# Nanobody swaps at the S1 domain of polyribonucleotide nucleotidyltransferase

The surface covered by this nanobody was a face of strands and flanking loops, with exposed aromatic rings in the middle and charged side chains around them. It belongs to the S1 motif domain of polyribonucleotide nucleotidyltransferase from Magnetococcus marinus. All structures and outcomes here were computed, not measured by experiment.

Target sequence: GQVYEGKVVRITDFGAFVNILPNKDGLVHISQLANRRVQNVTDVVKEGDVVTVKVLDVDRQGRVKLTMK

Starting nanobody: QVQLQESGGGSVQAGGSLKLSCAASGRSISTYIVGWFRQAPGQDREFVATIEEDGTINYADSVKGRFTISRDNAKNTGYLQMNSLKPEDTAVYYCAALDLSGYTASQQKAYWGQGTQVTVSS

The predicted pose of the binder on its target:
């Protein structure tokens, strides 16, 4: 559950990549963008936005999963 | 490098079932997130379901309880079991796989299939 202020660096159909530390990005899955139904990632965020995210998990490969809920 | 091919689409009556397959070639996708998206005529493509490499599953609210995503890494294939189909589920269904290798967004690549049509008649 670590919380970061991160910058949205890339939008994909799967969600938004958010930079939380130097050379470390995480994915906010589309289902984790808001407490409501989100049809398009760009309805909630755009590249360059600074967002508050919480770490849900870090897998064995070091990939970071984030939430905005 | 990774090519995805969907299969299993077709026409069914409301209440019916279909199982979609997404066969990957070129590279193993066992460490990728596999997803299903759909696009109905005149609408934006929407998220349906994803399954992560560790088995974490997410569904769109509109399909939760009716659709089941799964994967078989030995066959390099993802699946979407669609039950209790409704006319509103009519769409072209796309398989996608997201490679999360590396720690920056520029190192991450998504691959898409060509789509398979699902038509649900009332």
């Amino acid at each position: 559950g670590q919380v970061y202020e991160g910058k949205v660096v890339r939008i994909t159909d799967f969600g938004a990549f958010v930079n939380i530390l130097p050379n470390k990005d995480g994915l906010v899955h589309i289902s984790q963008l808001a407490n409501r139904r989100v049809q398009n990632v760009t309805d909630v965020v755009k590249e360059g936005d600074v967002v508050t995210v919480k770490v849900l998990d870090v897998d064995r490969q070091g990939r970071v999963k984030l939430t905005m809920k | 490098q990774v090519q995805l091919q969907e299969s299993g689409g077709g026409s069914v009556q409301a209440g019916g079932s279909l199982k979609l397959s997404c066969a990957a070639s070129g590279r193993s996708i066992s460490t990728y997130i596999v997803g299903w998206f759909r696009q109905a005529p005149g609408q934006d493509r929407e998220f349906v379901a994803t399954i992560e490499e560790d088995g974490t599953i997410n569904y769109a609210d509109s399909v939760k309880g009716r659709f089941t995503i799964s994967r078989d890494n030995a066959k390099n294939t993802g699946y979407l079991q669609m039950n209790s189909l409704k006319p509103e589920d009519t769409a072209v269904y796309y398989c996608a796989a997201l490679d999360l290798s590396g720690y920056t967004a520029s190192q991450q690549k998504a691959y898409w299939g060509q789509g398979t049509q699902v038509t649900v008649s009332s």

In the starting model, binder I33, F37, T50, A96 and L98 surrounded target F14. CDR3 covered target F17, while binder F47, T50 and N58 met target H29. Salt bridges joined binder R45 to target D13 and binder E52 to target K65. Each mutant was made from, and compared with, the working design, meaning the best one up to that point.

## S106->D

Predicted binding was unchanged after S106->D. Serine and aspartate alike only grazed target R10 from this CDR3 position, so the added negative charge found no salt bridge. The swap was not kept.

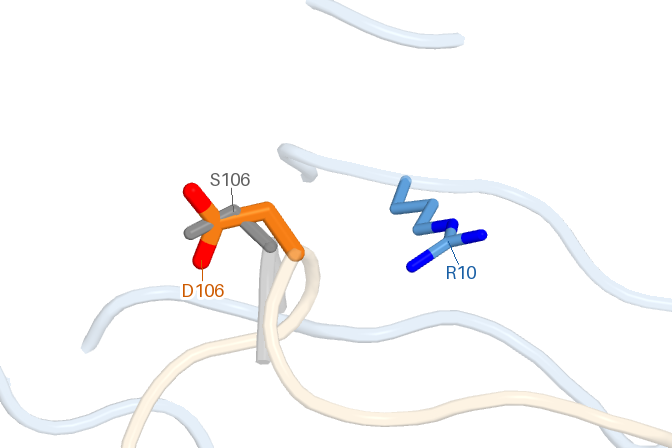
S106->D beside target R10, with the old side chain in gray, the new one in orange and target residues in blue. In every panel, a dashed line is a polar contact in that particular model; the text counts only contacts that most of the models share.

## Q108->Y

All told, the Q108->Y mutant was predicted to bind no differently. In CDR3, glutamine had touched target F17 and made a backbone hydrogen bond with target R10. Tyrosine lay against target R10, T12 and F17 without that bond, and binder L98 lost contact with F17. Gains and losses may have cancelled, and Q108 stayed.

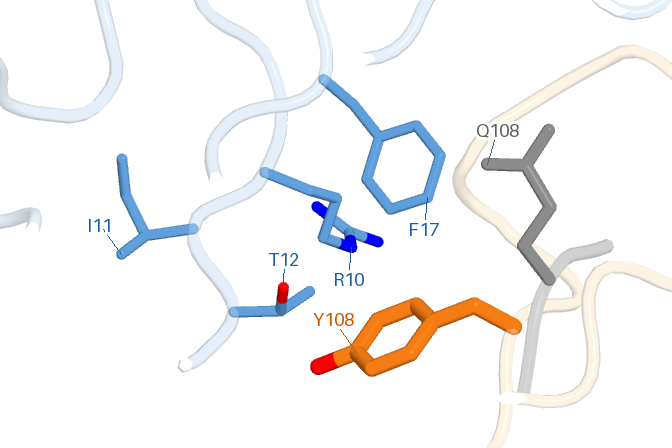
Q108->Y with target R10, I11, T12 and F17.

## T31->S

Under T31->S, the computed affinity did not move. This CDR1 residue kept its backbone hydrogen bond to target R63, which suggests that the threonine methyl group contributed little. The starting sequence remained the working design.

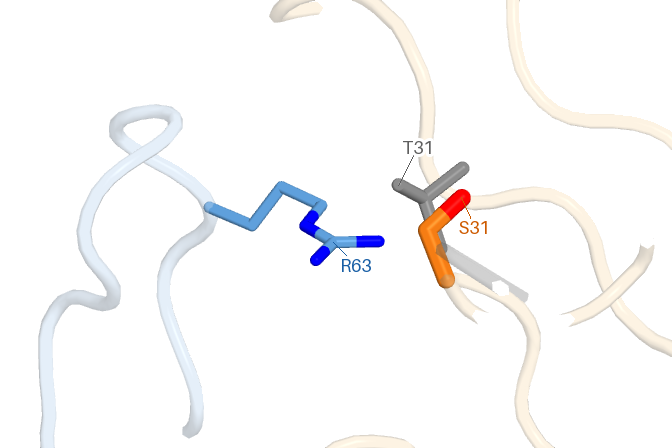
T31->S with target R63.

## N58->R

Given N58->R, predicted binding rose sharply. Asparagine at this CDR2 position had rested against target H29 and S31, hydrogen bonding to the serine. Arginine kept H29 and reached target Q32 instead.

The binder also shifted. Its T56 gained a hydrogen bond to target K65 and its D44 met target Q39, while T31 lost its bond to target R63, and F37 and R45 let go of target D13. The longer side chain probably suited this polar loop better, though its direct effect is hard to separate from the shift. R58 was carried forward.

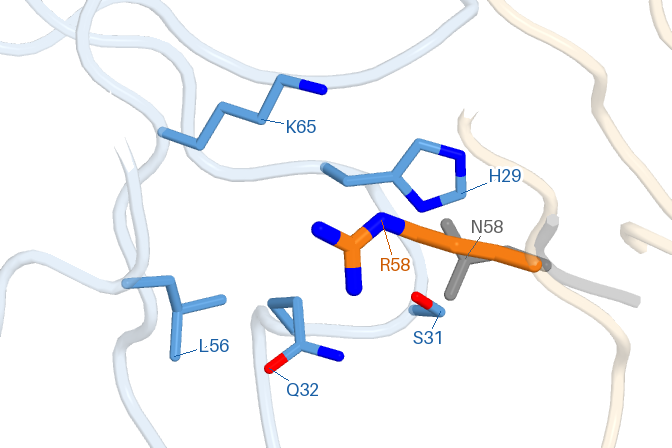
N58->R with target H29, S31, Q32, L56 and K65.

## Q108->Y with R58 in place

After Q108->Y in this background, modelled binding was essentially unchanged. Glutamine now only brushed target R10 and T12, whereas tyrosine met target F17. Binder F37 and R45 regained target D13, but binder Y103 came away from target F17 and R63. One tyrosine may simply have taken over from the other at F17, and the swap was set aside.

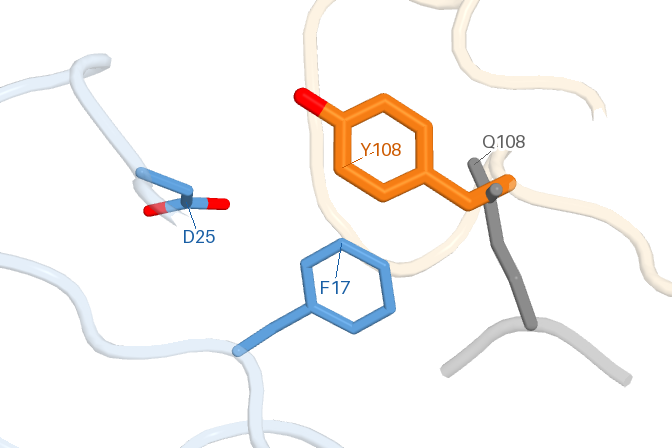
Q108->Y with target F17 and D25, the old binder laid onto the new pose.

## V34->T

Overall, the V34->T mutant was predicted to bind more weakly. Both side chains at this CDR1 position made only marginal contact with target F14. Binder W112 lost a hydrogen bond to target D13, but other contacts formed, so the interface offered no clear explanation. A polar group may have disturbed the nanobody's own packing. V34 was retained.

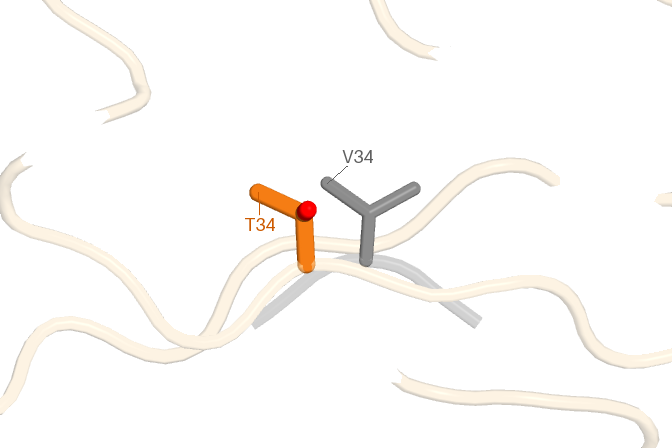
V34->T, with no target residue close enough to be drawn.

## R58->I/S106->Q

Under R58->I/S106->Q, the expected affinity moved far downward. Isoleucine touched target H29 and S31 but not Q32, and the pose shifted, undoing the bond from binder T56 to target K65. Q106, like serine, only skimmed target R10. Losing arginine was the likelier cause, although the pair did not isolate it. Neither swap was kept.

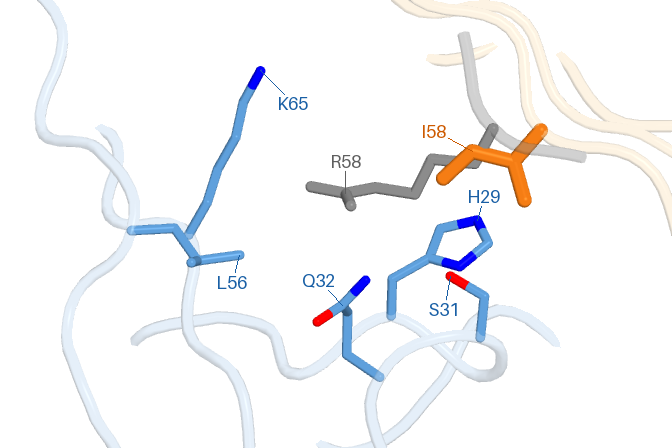
R58->I with target H29, S31, Q32, L56 and K65.

## R58->H

With R58->H alone, predicted binding dropped steeply. Histidine behaved like the original asparagine, contacting target H29 and hydrogen bonding to target S31 while missing Q32. The salt bridge from binder R45 to target D13 returned but evidently did not compensate. R58 stayed.

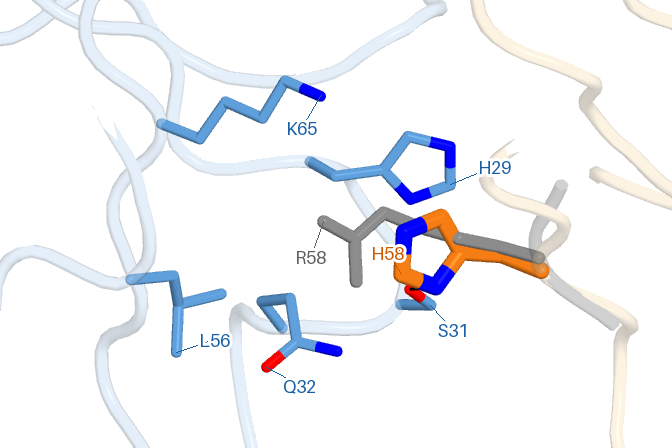
R58->H with target H29, S31, Q32, L56 and K65.

## L100->T

Computed binding was about the same after L100->T. This CDR3 residue exchanged a nonpolar contact with target F17 for a hydrogen bond to target R63. Binder D44 and R45 gained backbone bonds to target Q39, while W112 lost its bond to target D13. The trade appeared even, and L100 remained.

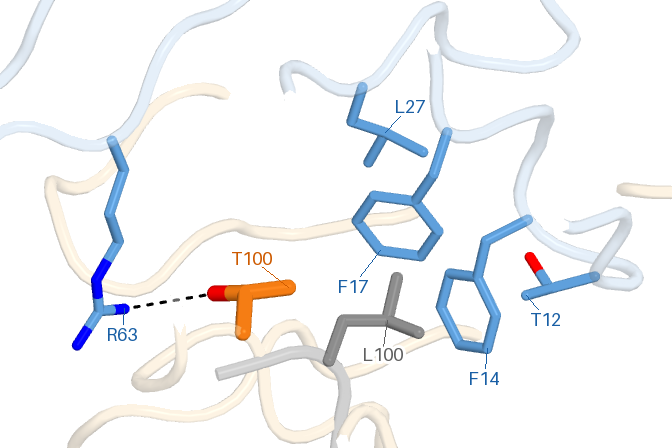
L100->T with target T12, F14, F17, L27 and R63.

## R58->N/Y103->T

Taken together, R58->N/Y103->T gave a mutant predicted to bind far more weakly. Asparagine returned to target S31 at the expense of Q32. In CDR3, Y103 had lain against target F17 and R63 with a backbone bond to R10, whereas threonine bonded to the target backbone at N23, K24 and D25. Reverting position 58 could account for the loss, leaving threonine's effect unknown. Both swaps were discarded.

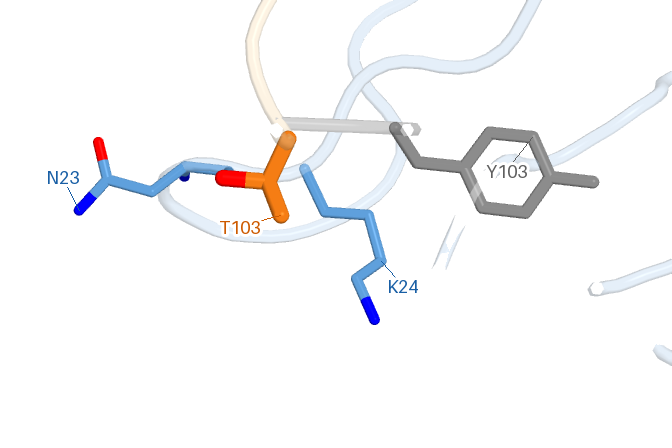
Y103->T with target N23 and K24, the old binder laid onto the new pose.

## R58->H/Y103->L

Under R58->H/Y103->L, the modelled affinity moved downward. Histidine again bonded to target S31 and missed Q32. In a shifted pose, leucine replaced the tyrosine's contacts with a backbone-to-backbone hydrogen bond to target D25. The loss was smaller than with R58->H alone, suggesting that L103 softened it, but neither swap was adopted.

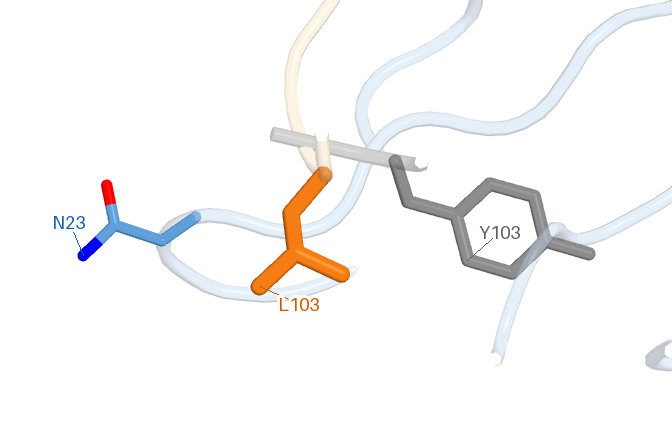
Y103->L with target N23, the old binder laid onto the new pose.

## E52->D/Y103->R

Given E52->D/Y103->R, predicted binding rose. The shorter acid in CDR2 preserved the salt bridge to target K65. R103 gave up the tyrosine's contacts and paired its backbone with that of target D25, despite bringing a positive charge near target K24.

The pose shifted, returning binder F37 and R45 to target D13 and moving binder D54 away from the likewise acidic target D59. The bond from binder T56 to target K65 disappeared, so it was apparently dispensable. Neither swap could be credited alone, and both entered the working design.

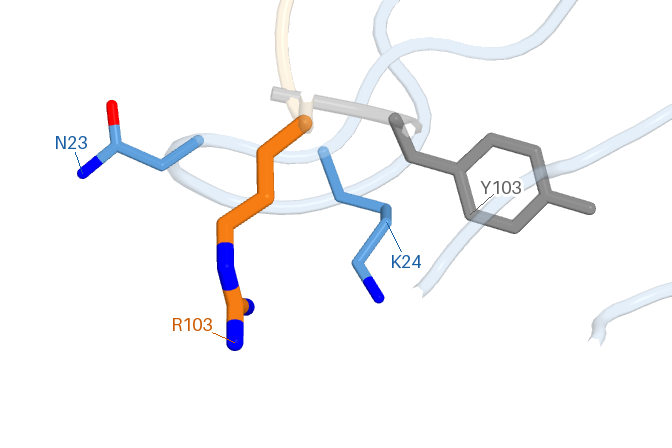
Y103->R with target N23 and K24, the old binder laid onto the new pose.

## Q108->Y with D52, R58 and R103 in place

After Q108->Y on this design, predicted binding improved. Glutamine had touched target F17 and made a backbone bond with target R10. Tyrosine kept F17, settled against target D25 and hydrogen bonded to its backbone. Those D25 contacts were absent from the earlier Q108->Y mutants, so the preceding pair of swaps had probably brought the site within reach. Y108 was carried forward.

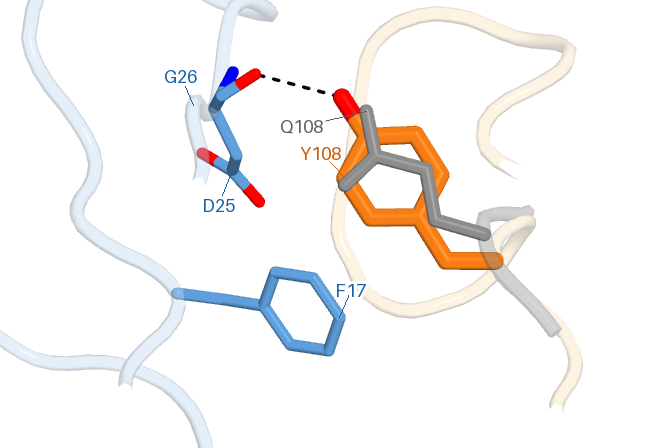
Q108->Y with target F17, D25 and G26.

## S101->Y

On balance, the S101->Y mutant was expected to bind more weakly. Serine in CDR3 had lightly touched target R63, but tyrosine found no stable partner. Binder Y108 no longer lay against target D25, although D54 gained a salt bridge to target K65. The bulky ring may have unsettled the loop, and S101 stayed.

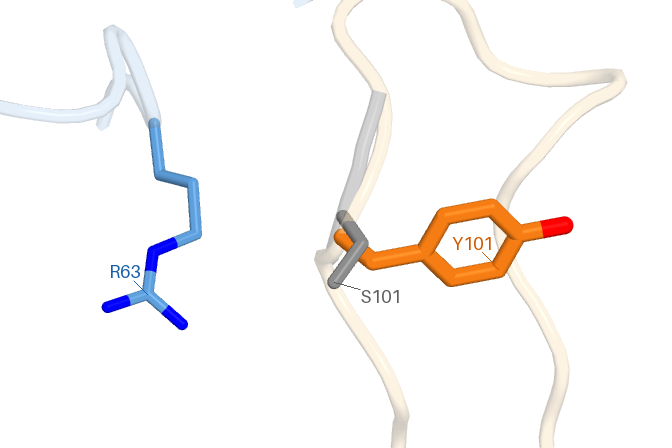
S101->Y with target R63.

## A110->E

Under A110->E, the computed affinity moved upward. Alanine near the end of CDR3 had made no lasting target contact. Glutamate was long enough to lie along target F14 and hydrogen bond to target T12, and binder S101 gained a bond to target R63. Adding contacts from an idle position plausibly explained the gain. E110 joined the working design.

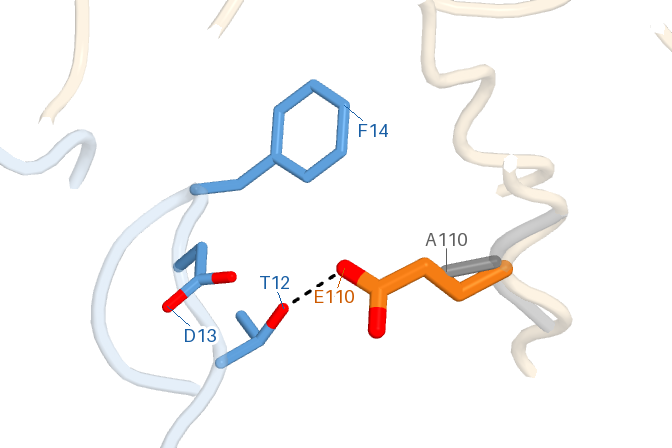
A110->E with target T12, D13 and F14.

## R58->G/R103->Y

With R58->G/R103->Y, predicted binding dropped sharply. Glycine, lacking a side chain, lost target Q32 and scarcely reached H29. Tyrosine left target N23 and the D25 backbone for target L27, R63 and V64, while binder L98 lost target F17. The result matched the other losses of R58, though either swap could have contributed. Neither was kept.

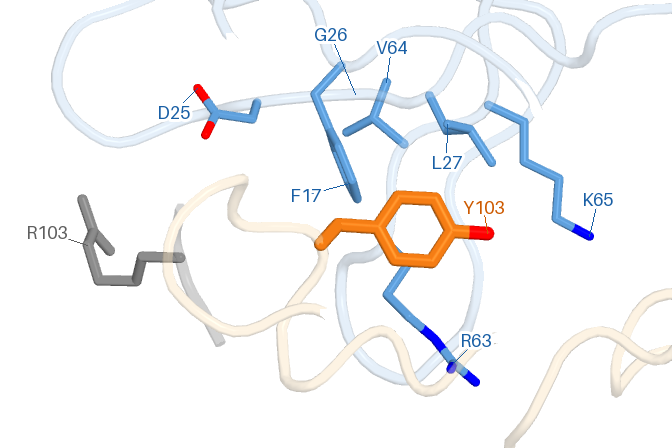
R103->Y with target residues including F17, D25, L27, R63 and V64, the old binder laid onto the new pose.

## E52->D/N58->R/Y103->R/Q108->Y/A110->E

The best design overall combined these five swaps and was predicted, with a confidently modelled interface, to bind far better than the start.

Final sequence: QVQLQESGGGSVQAGGSLKLSCAASGRSISTYIVGWFRQAPGQDREFVATIDEDGTIRYADSVKGRFTISRDNAKNTGYLQMNSLKPEDTAVYYCAALDLSGRTASQYKEYWGQGTQVTVSS

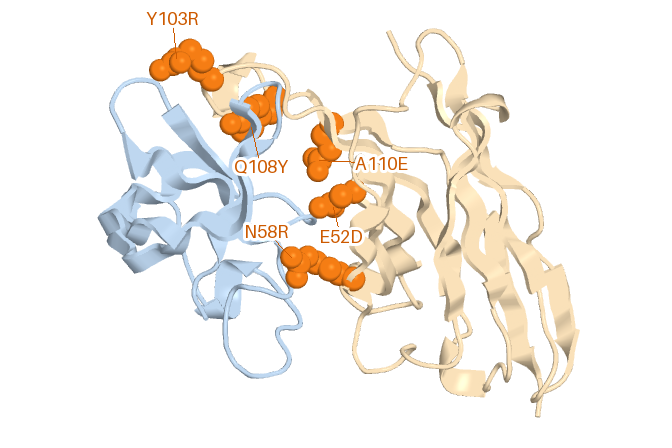
The whole final complex, with the target in pale blue, the binder in pale orange and side chains that differ from the start as orange spheres.

## What this target wants from a binder

The predictions favored a largely nonpolar cover for the target's rings: binder I33, F37, A96 and L98 around F14, L98 and L100 over F17, and F47 and T50 against H29. Around these, binder R45 complemented target D13, and D52 and E53 complemented target K65. Most of these positions were never varied, so their roles rest on modelled contacts.

The clearest preference was for arginine at binder position 58, spanning target H29 and Q32. In CDR3, the predictions favored glutamate at 110, reaching target T12 and F14, and tyrosine at 108, bridging target F17 and D25. That tyrosine helped only alongside D52 and R103, the latter pairing with the target backbone, so a neutral swap can merit another try after the pose changes.

The predictions argued against shorter residues at binder position 58, polar threonine at 34 and bulky tyrosine at 101. Serine at 31, threonine at 100 and aspartate at 106 were tolerated but brought no computed gain.